Our target is an HNS-like regulatory protein from Pseudomonadota, possibly just one domain of it. The site is a largely hydrophobic surface on its helices, bordered by loops and positively charged side chains.

Here is the target sequence: MATYKELKARAEALSAQAEAARQAELQAAIEDVRAKVREYGLTAYDVFGHRKKPGERHRGAVRPKYRDPATGATWTGRGIEPKWIRGRNRDEFLIE

We start from this three-helix minibinder of 81 residues: SERGERLLDIARIRLALLHDLVPVSDEDRRRLARLFSKLRRAVRNGASDAEVERLARELEAAQDEAIERDDEREEREARNQ

Structure prediction before any mutation:
């Protein structure tokens, strides 16, 4: 017959194993979500969603606004202007 | 508590995704790490659900601010091209 100390030690060991499994499962879930984000090309806007109201300092979503039809490259309209759009009419590249 | 652990798990996922998607500044990265550590310690130490929720909201606000600052950086760099 197992003693109280033996049973308590077994229970504590099982509890530790369960917590380790929970952490491993959470890490795997995180990696799965990250993989889906990459697979579907999700943006920060898609994932975090919460934005300031239209017309506030929010100046465009992180979503691409322009696409180079020759290469498929995209640009949000923010930050550094790509070479394929410089000196050209931006309206030619708008994503409808 | 179970609620606190869920909030911490959610915060960990959100932070990982933020770092994948937004090139936050070094200053913001350090701030987010400090806030996450504070939340984790509160959960570990058995803080009330209300306190854990408050810390989780503070972290989320800091994430929003980090995104805002990255937007401003991109605009500055576009102007300097």
């Amino acid at each position: 017959m197992a003693t109280y100390k033996e049973l308590k030690a077994r229970a504590e060991a099982l509890s530790a194993q369960a917590e380790a499994a929970r952490q491993a499962e959470l890490q795997a879930a995180i990696e799965d979500v990250r993989a889906k984000v990459r697979e579907y090309g999700l943006t920060a806007y898609d994932v975090f969603g919460h934005r300031k109201k239209p017309g506030e300092r929010h100046r465009g979503a992180v979503r691409p606004k322009y696409r180079d039809p020759a290469t498929g490259a995209t640009w949000t309209g923010r930050g550094i202007e790509p070479k394929w759009i410089r000196g050209r009419n931006r309206d030619e590249f708008l994503i409808e | 508590s179970e609620r606190g652990e869920r909030l911490l798990d959610i915060a960990r996922i959100r932070l990982a995704l933020l770092h994948d998607l937004v090139p936050v500044s070094d200053e913001d990265r350090r701030r987010l790490a400090r806030l996450f550590s504070k939340l984790r310690r509160a959960v570990r130490n058995g803080a009330s659900d209300a306190e854990v929720e408050r810390l989780a909201r503070e972290l989320e606000a800091a994430q929003d601010e980090a995104i805002e600052r990255d937007d401003e950086r991109e605009e500055r760099e576009a102007r300097n091209q």

Every structure and binding outcome here is computed, and none is measured.

At the start, the binder's first helix lays I13, L17, L18 and L21 along the target's hydrophobic surface, from L26 to F48. On either side, binder D9 and D20 form salt bridges with target R22 and R34. Each variant is built on the best design so far, which we call the parent sequence, and is compared with it.

We begin with L17V+L18F in the first helix. Binder L17 rests on target V33, R34 and V47, and L18 on target F48. If we introduce this pair, we see tighter predicted binding, so it becomes the parent sequence. The binder shifts, and both V17 and F18 meet target F48. A compact valine beside an aromatic ring may fit around that phenylalanine better than two leucines do.

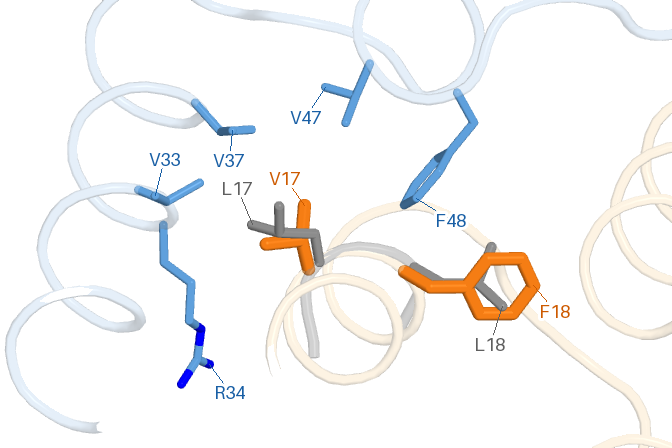
L17V+L18F near target V33, V47 and F48, with the old binder laid onto the new pose, old side chains gray, new ones orange and target residues blue. These views use one predicted model apiece and draw its polar contacts as dashes; only those that persist from model to model count as bonds in the text.

Next is R12E+F18W+L21D. Binder R12 hydrogen-bonds to target Q23 and Q27, F18 touches target F48, and L21 sits against target V37, A44 and V47. The predicted outcome is a far looser binder, and we keep the parent sequence. No reliable binding arrangement emerges. Putting a charged aspartate into a hydrophobic patch is a plausible cause, although the other mutations may contribute.

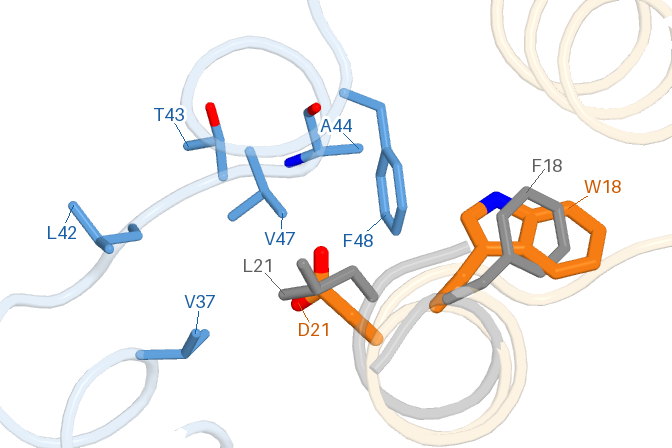
L21D+F18W laid onto the earlier pose, near target V37, A44, V47 and F48.

In A16W+D20M, binder A16 only grazes target I30 and R34, while D20 pairs with that arginine. When evaluated, these mutations hurt modelled binding badly, and we drop them. The binder cannot be placed with confidence. Methionine cannot form the salt bridge, and tryptophan may be too bulky for the alanine's space.

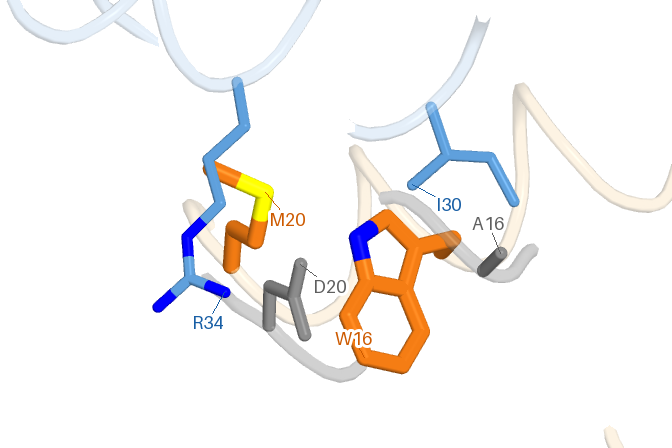
A16W+D20M beside target I30 and R34.

Now take L8F+R12E+V17L+F18L. Binder L8 has no regular partner, R12 bonds to target Q23 and Q27, and V17 and F18 share target F48. If these mutations are introduced, binding is expected to weaken, so the parent sequence stands. F8 and E12 only skim the target, L17 moves to target V33, and L18 stays on F48. The arginine's hydrogen bonds vanish, binder L21 leaves target V37, and binder E5 sits near the like-charged target E19. The cost is probably shared among these changes.

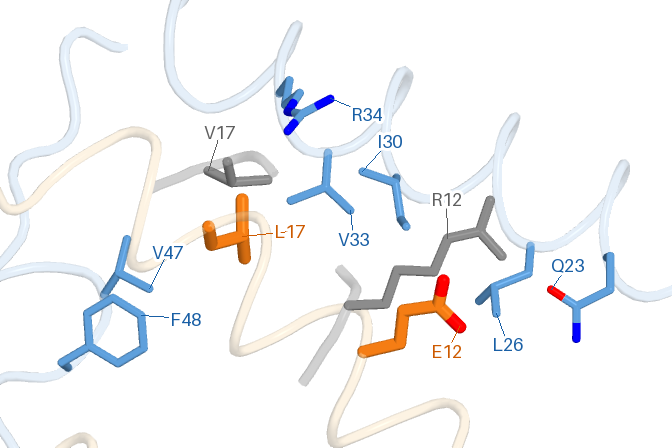
R12E+V17L with target Q23, L26, V33 and F48.

I13R+R14Y replaces binder I13, which lies on target L26 and I30, and binder R14, which leans on target F48. For this variant, predicted affinity declines sharply, and we leave it behind. There is no dependable structure to inspect, but an arginine's charge would likely be poorly accommodated between a leucine and an isoleucine.

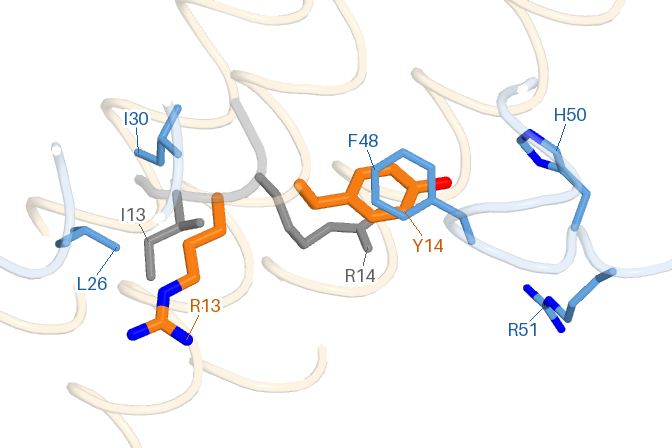
I13R+R14Y near target L26, I30 and F48.

Consider E5Q+R12Q+E65D+A78F. Of these binder residues, only R12 consistently touches the target in the parent sequence, bonding to Q23 and Q27 and lying across L26 and I30. The variant's predicted affinity appears higher, and all four mutations carry forward. Q5 now rests on target R22, Q12 on target L26, and binder A16 settles onto target I30, while D65 and F78 stay clear. The arginine's hydrogen bonds seem dispensable, perhaps because neutral glutamines let the helix sit well without them.

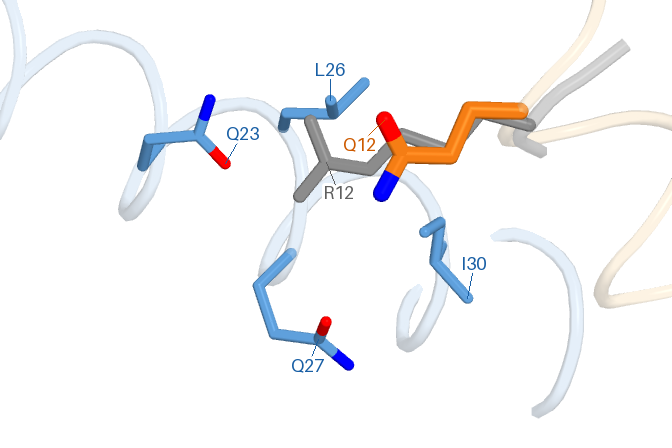
R12Q among target Q23, L26, Q27 and I30.

We turn to Q5R+I67L+E68K+D70N. Binder Q5 touches target R22. In the third helix, I67 meets target F48, E68 brushes target K53, and D70 is free. With these mutations, we see about the same predicted binding, and the parent sequence stays. The binder shifts, bringing L67 to target Y45 and R5 near the like-charged target R22. Binder I13 gains target A29 while Q12 loses target L26, so gains and losses may cancel.

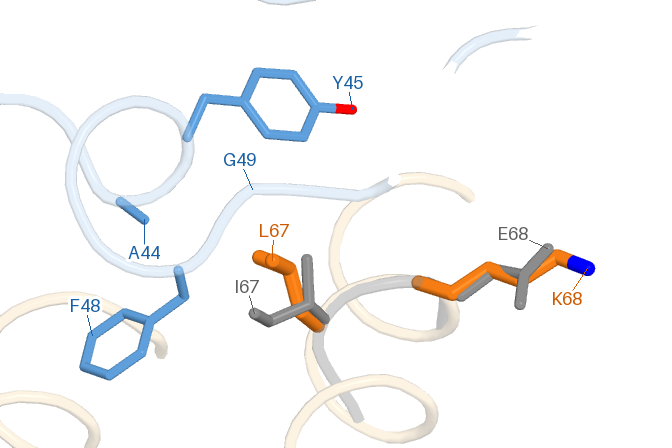
I67L+E68K near target Y45 and F48, with the old binder laid onto the new pose.

A16V+V17L+F18L+H19L alters a stretch of the first helix, where A16 touches target I30, V17 spans target V33 and F48, F18 also meets F48, and H19 has no steady partner. The computed result is looser binding, so we pass it over. In the shifted complex, V16 reaches target I30 and R34, and L18 stays on F48, but L17 keeps only V33. A poorer fit around target F48 may be responsible.

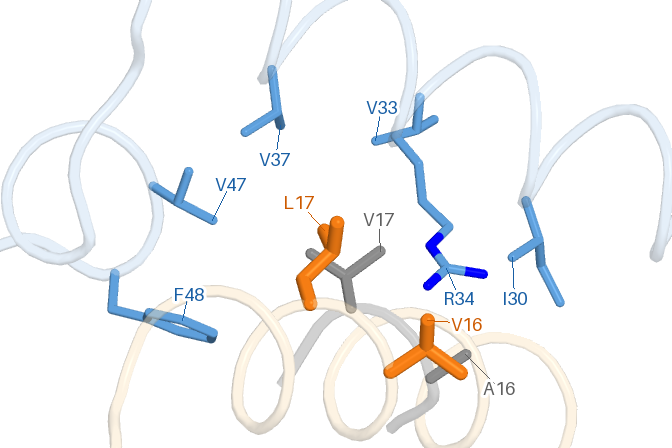
A16V+V17L with target I30, V33, R34 and F48.

In G4A+F18L+A33Q+R44E, the only binder residue in steady contact is F18, against target F48. On evaluation, this set hurts predicted binding and is discarded. L18 still touches F48, and the other three remain off the interface. That suggests the aromatic ring offers something leucine cannot, though the other mutations could affect the binder's own fold.

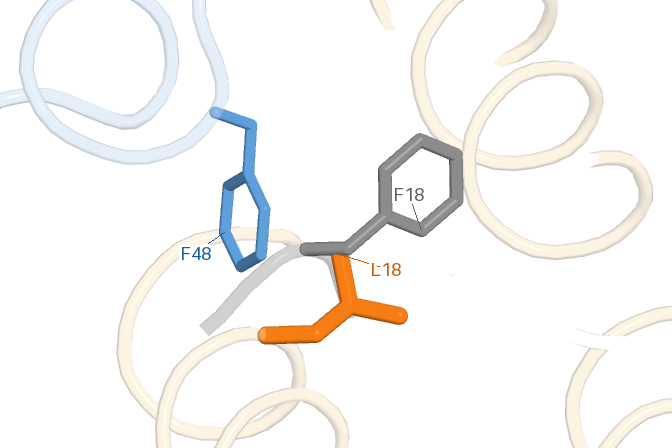
F18L against target F48.

Now we have I13G+L21Y+D71N+F78E. Binder I13 covers target L26 and I30, and L21 covers target V37, A44 and V47. D71 grazes target Y45 and K52, and F78 is unengaged. If these go into the binder, binding is predicted to weaken greatly, and we keep none. The binder's position becomes uncertain. Glycine removes a hydrophobic side chain and tends to destabilize helices, while tyrosine may be too large for the leucine's place.

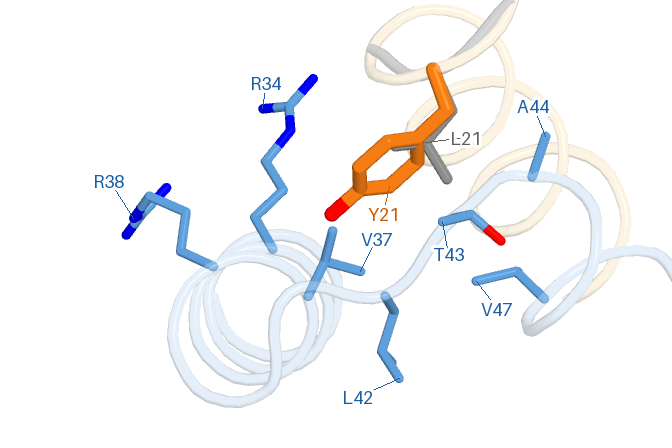
L21Y laid onto the earlier pose, near target V37, A44 and V47.

R14A+V17L+F36L+F78R changes binder R14 and V17, which both contact target F48, along with F36 and F78, which have no lasting contact. For this variant, computed affinity falls steeply, and the parent sequence remains. We get no trustworthy arrangement. Still, alanine removes the arginine's long chain, and leucine at 17 has missed F48 before, so that target ring may be left poorly covered.

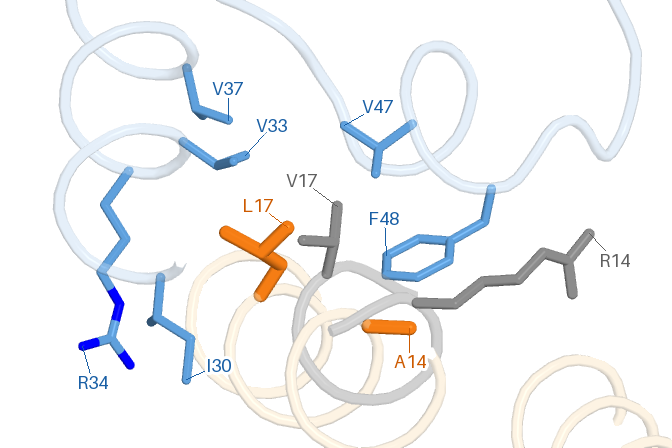
R14A+V17L near target V33, V47 and F48.

Then comes A16V+V22F+E77P+F78N. Binder A16 sits on target I30, loop residue V22 brushes target A44, and E77 and F78 make no regular contact. Affinity appears far lower in the prediction, so we set this variant aside. With no settled complex, we can only suggest that phenylalanine crowds the loop or that proline disrupts the end of the third helix.

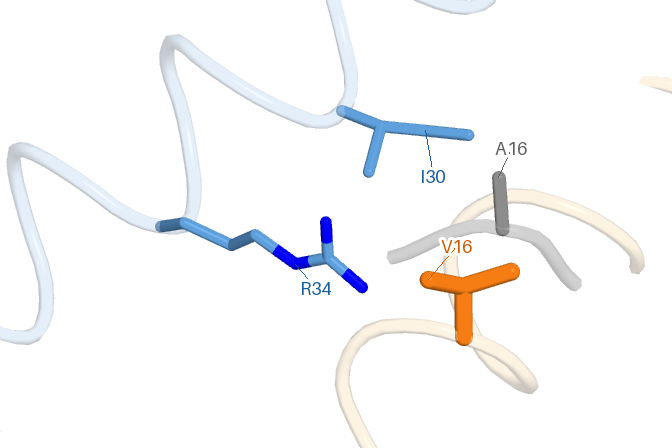
A16V beside target I30 and R34.

In D9K+R14Q+D71Q+F78Y, binder D9 pairs with target R22, R14 leans on target F48, D71 skims target Y45 and K52, and F78 is free. If we make these changes, we see looser modelled binding, and we retain the parent sequence. K9 keeps contact with target L26 but loses the salt bridge, Q14 only grazes target F48 and R51, and Q71 drifts toward target G60 and A61. The shifted binder pairs its E60 with target R51, which apparently does not repay the losses.

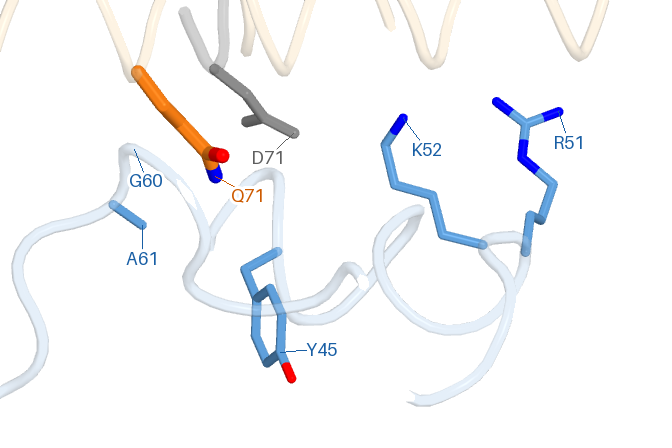
D71Q with target Y45, K52, G60 and A61.

Let us look at L7T+A16V+D70A+E74A. Binder A16 touches target I30, E74 lightly meets target R78, and L7 and D70 have no stable partners. The predicted outcome is a tighter binder, which becomes our parent sequence. The binder repositions, with V16 on target I30 and R34, A70 on target I80, and A74 on target G79. Binder D20 also pairs with target K83, and L21 makes a backbone hydrogen bond to target R86. Small alanines may let the third helix approach this target loop. A16V also appears in two discarded variants, so we cannot credit it alone.

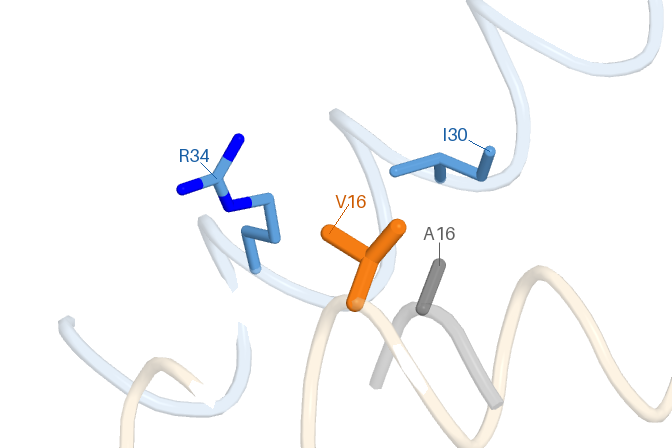
A16V with target I30 and R34.

D9Y+V22I replaces binder D9, the partner of target R22 and L26, and V22, which brushes target A44 and I80. When evaluated, the pair hurts computed binding severely and is dropped. Y9 stays on target L26 and hydrogen-bonds to the backbone of target E25, while I22 presses on A44. The binder shifts, however, and both positions 5 and 9 lose target R22, which probably outweighs the new contacts.

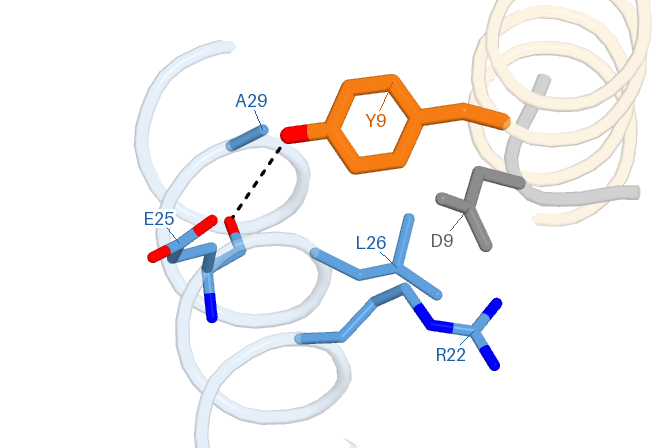
D9Y near target R22, E25, L26 and A29.

In V17H+L21H+D64N, binder V17 lies on target V33 and F48, L21 on target V37, A44 and V47, and D64 just reaches target R51. If these mutations are introduced, binding is expected to weaken drastically, so the parent sequence holds. No convincing placement is found. Polar histidine rings are likely poor substitutes for aliphatic side chains on this hydrophobic surface.

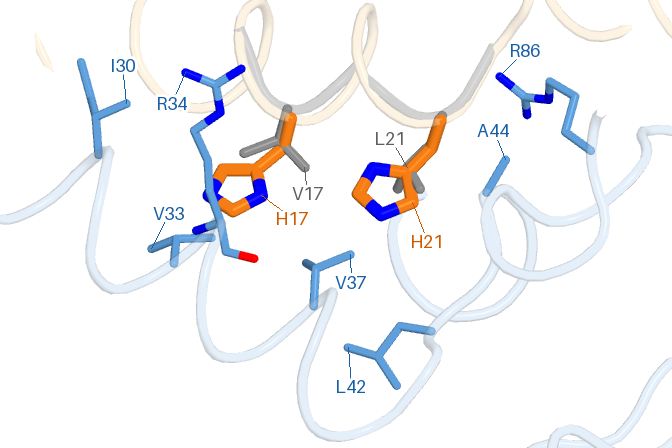
V17H+L21H laid onto the earlier pose, near target V33, V37 and A44.

Next, D20E+L21S+P23L+A70S. Binder D20 pairs with target R34 and K83, L21 fills the patch around target V37, and P23 and A70 both touch target I80. For this variant, predicted affinity drops a long way, and nothing carries forward. The arrangement is too uncertain to read. A small, polar serine would leave the leucine's patch uncovered, though all four mutations alter contacting residues.

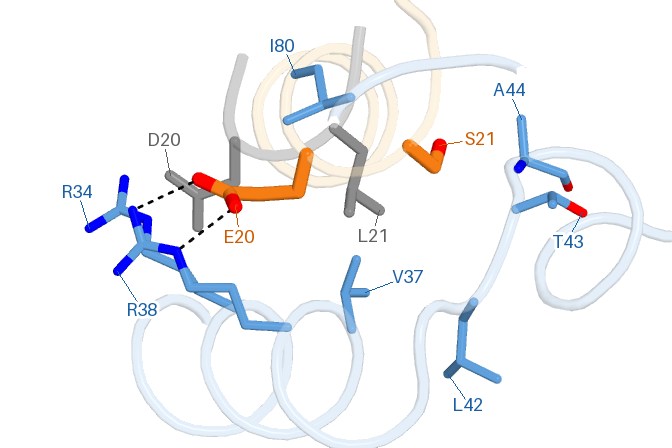
D20E+L21S with target R34, V37, A44, V47 and I80.

Q63M+D64G+I67M lies entirely in the third helix, where Q63 is unengaged, D64 grazes target R51, and I67 touches target F48. Its modelled affinity appears higher than that of the parent sequence, and we adopt it. M67 spreads across target A44, Y45, F48 and I80, while M63 and G64 only brush the target. Binder D65 gains a salt bridge to target R51, although D20 loses its bridge to target K83. Flexible methionine may fill the space between the target's helix and loop, but its effect is not isolated.

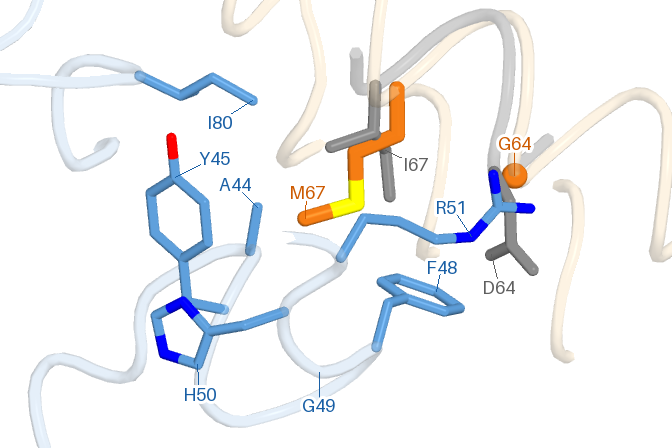
D64G+I67M among target A44, Y45, F48, R51 and I80.

Now consider D9F+D20E+E68T+A74F. Binder D9, D20 and E68 form salt bridges with target R22, R34 and R51, respectively, and A74 rests on target G79. If we introduce these mutations, we see much looser predicted binding, and the parent sequence stays. In the shifted complex, F9 lies on target E25 and L26, F74 meets target R78, and E20 keeps its bridge. The bridges from positions 9 and 68 are gone, and the new aromatic contacts seemingly cannot replace them.

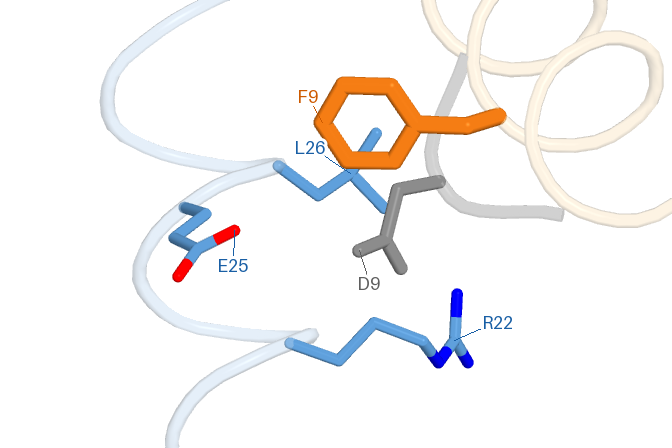
D9F beside target R22, E25 and L26.

The best design overall therefore combines L17V+L18F, E5Q+R12Q+E65D+A78F, L7T+A16V+D70A+E74A and Q63M+D64G+I67M. It is predicted to bind far better than the starting design, with a confidently modelled interface.

Here is its sequence: SERGQRTLDIAQIRLVVFHDLVPVSDEDRRRLARLFSKLRRAVRNGASDAEVERLARELEAAMGDAMERADERAEREFRNQ

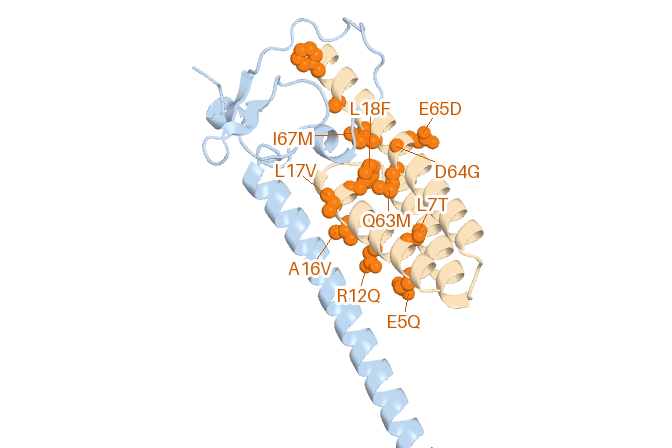
The whole final complex, with the target pale blue, the binder pale orange and side chains that differ from the start as orange spheres.

So what does this target want? Because the mutations come in groups, our answers are inferences. The predictions favor a hydrophobic stripe on the binder's first helix: isoleucine at 13 against target L26 and I30, valine at 17 against V33 and F48, and leucine at 21 against V37, A44 and V47. They favor surrounding target F48 further with binder F18, R14 and M67, the methionine also reaching target Y45 and I80. Small side chains at binder 70 and 74 suit the target loop at G79 and I80.

Around that core, the predictions favor acidic binder residues facing the target's positive charges: D9 with R22, D20 with R34, D65 and E68 with R51, D71 with K52, and E75 with R78. They disfavor variants that give up the aspartate at binder 9 or 20, return 17 or 18 to leucine, place tryptophan at 16, or enlarge 22. Above all, they argue against polar or charged side chains at 13, 17 and 21, where the binder meets the target's hydrophobic surface.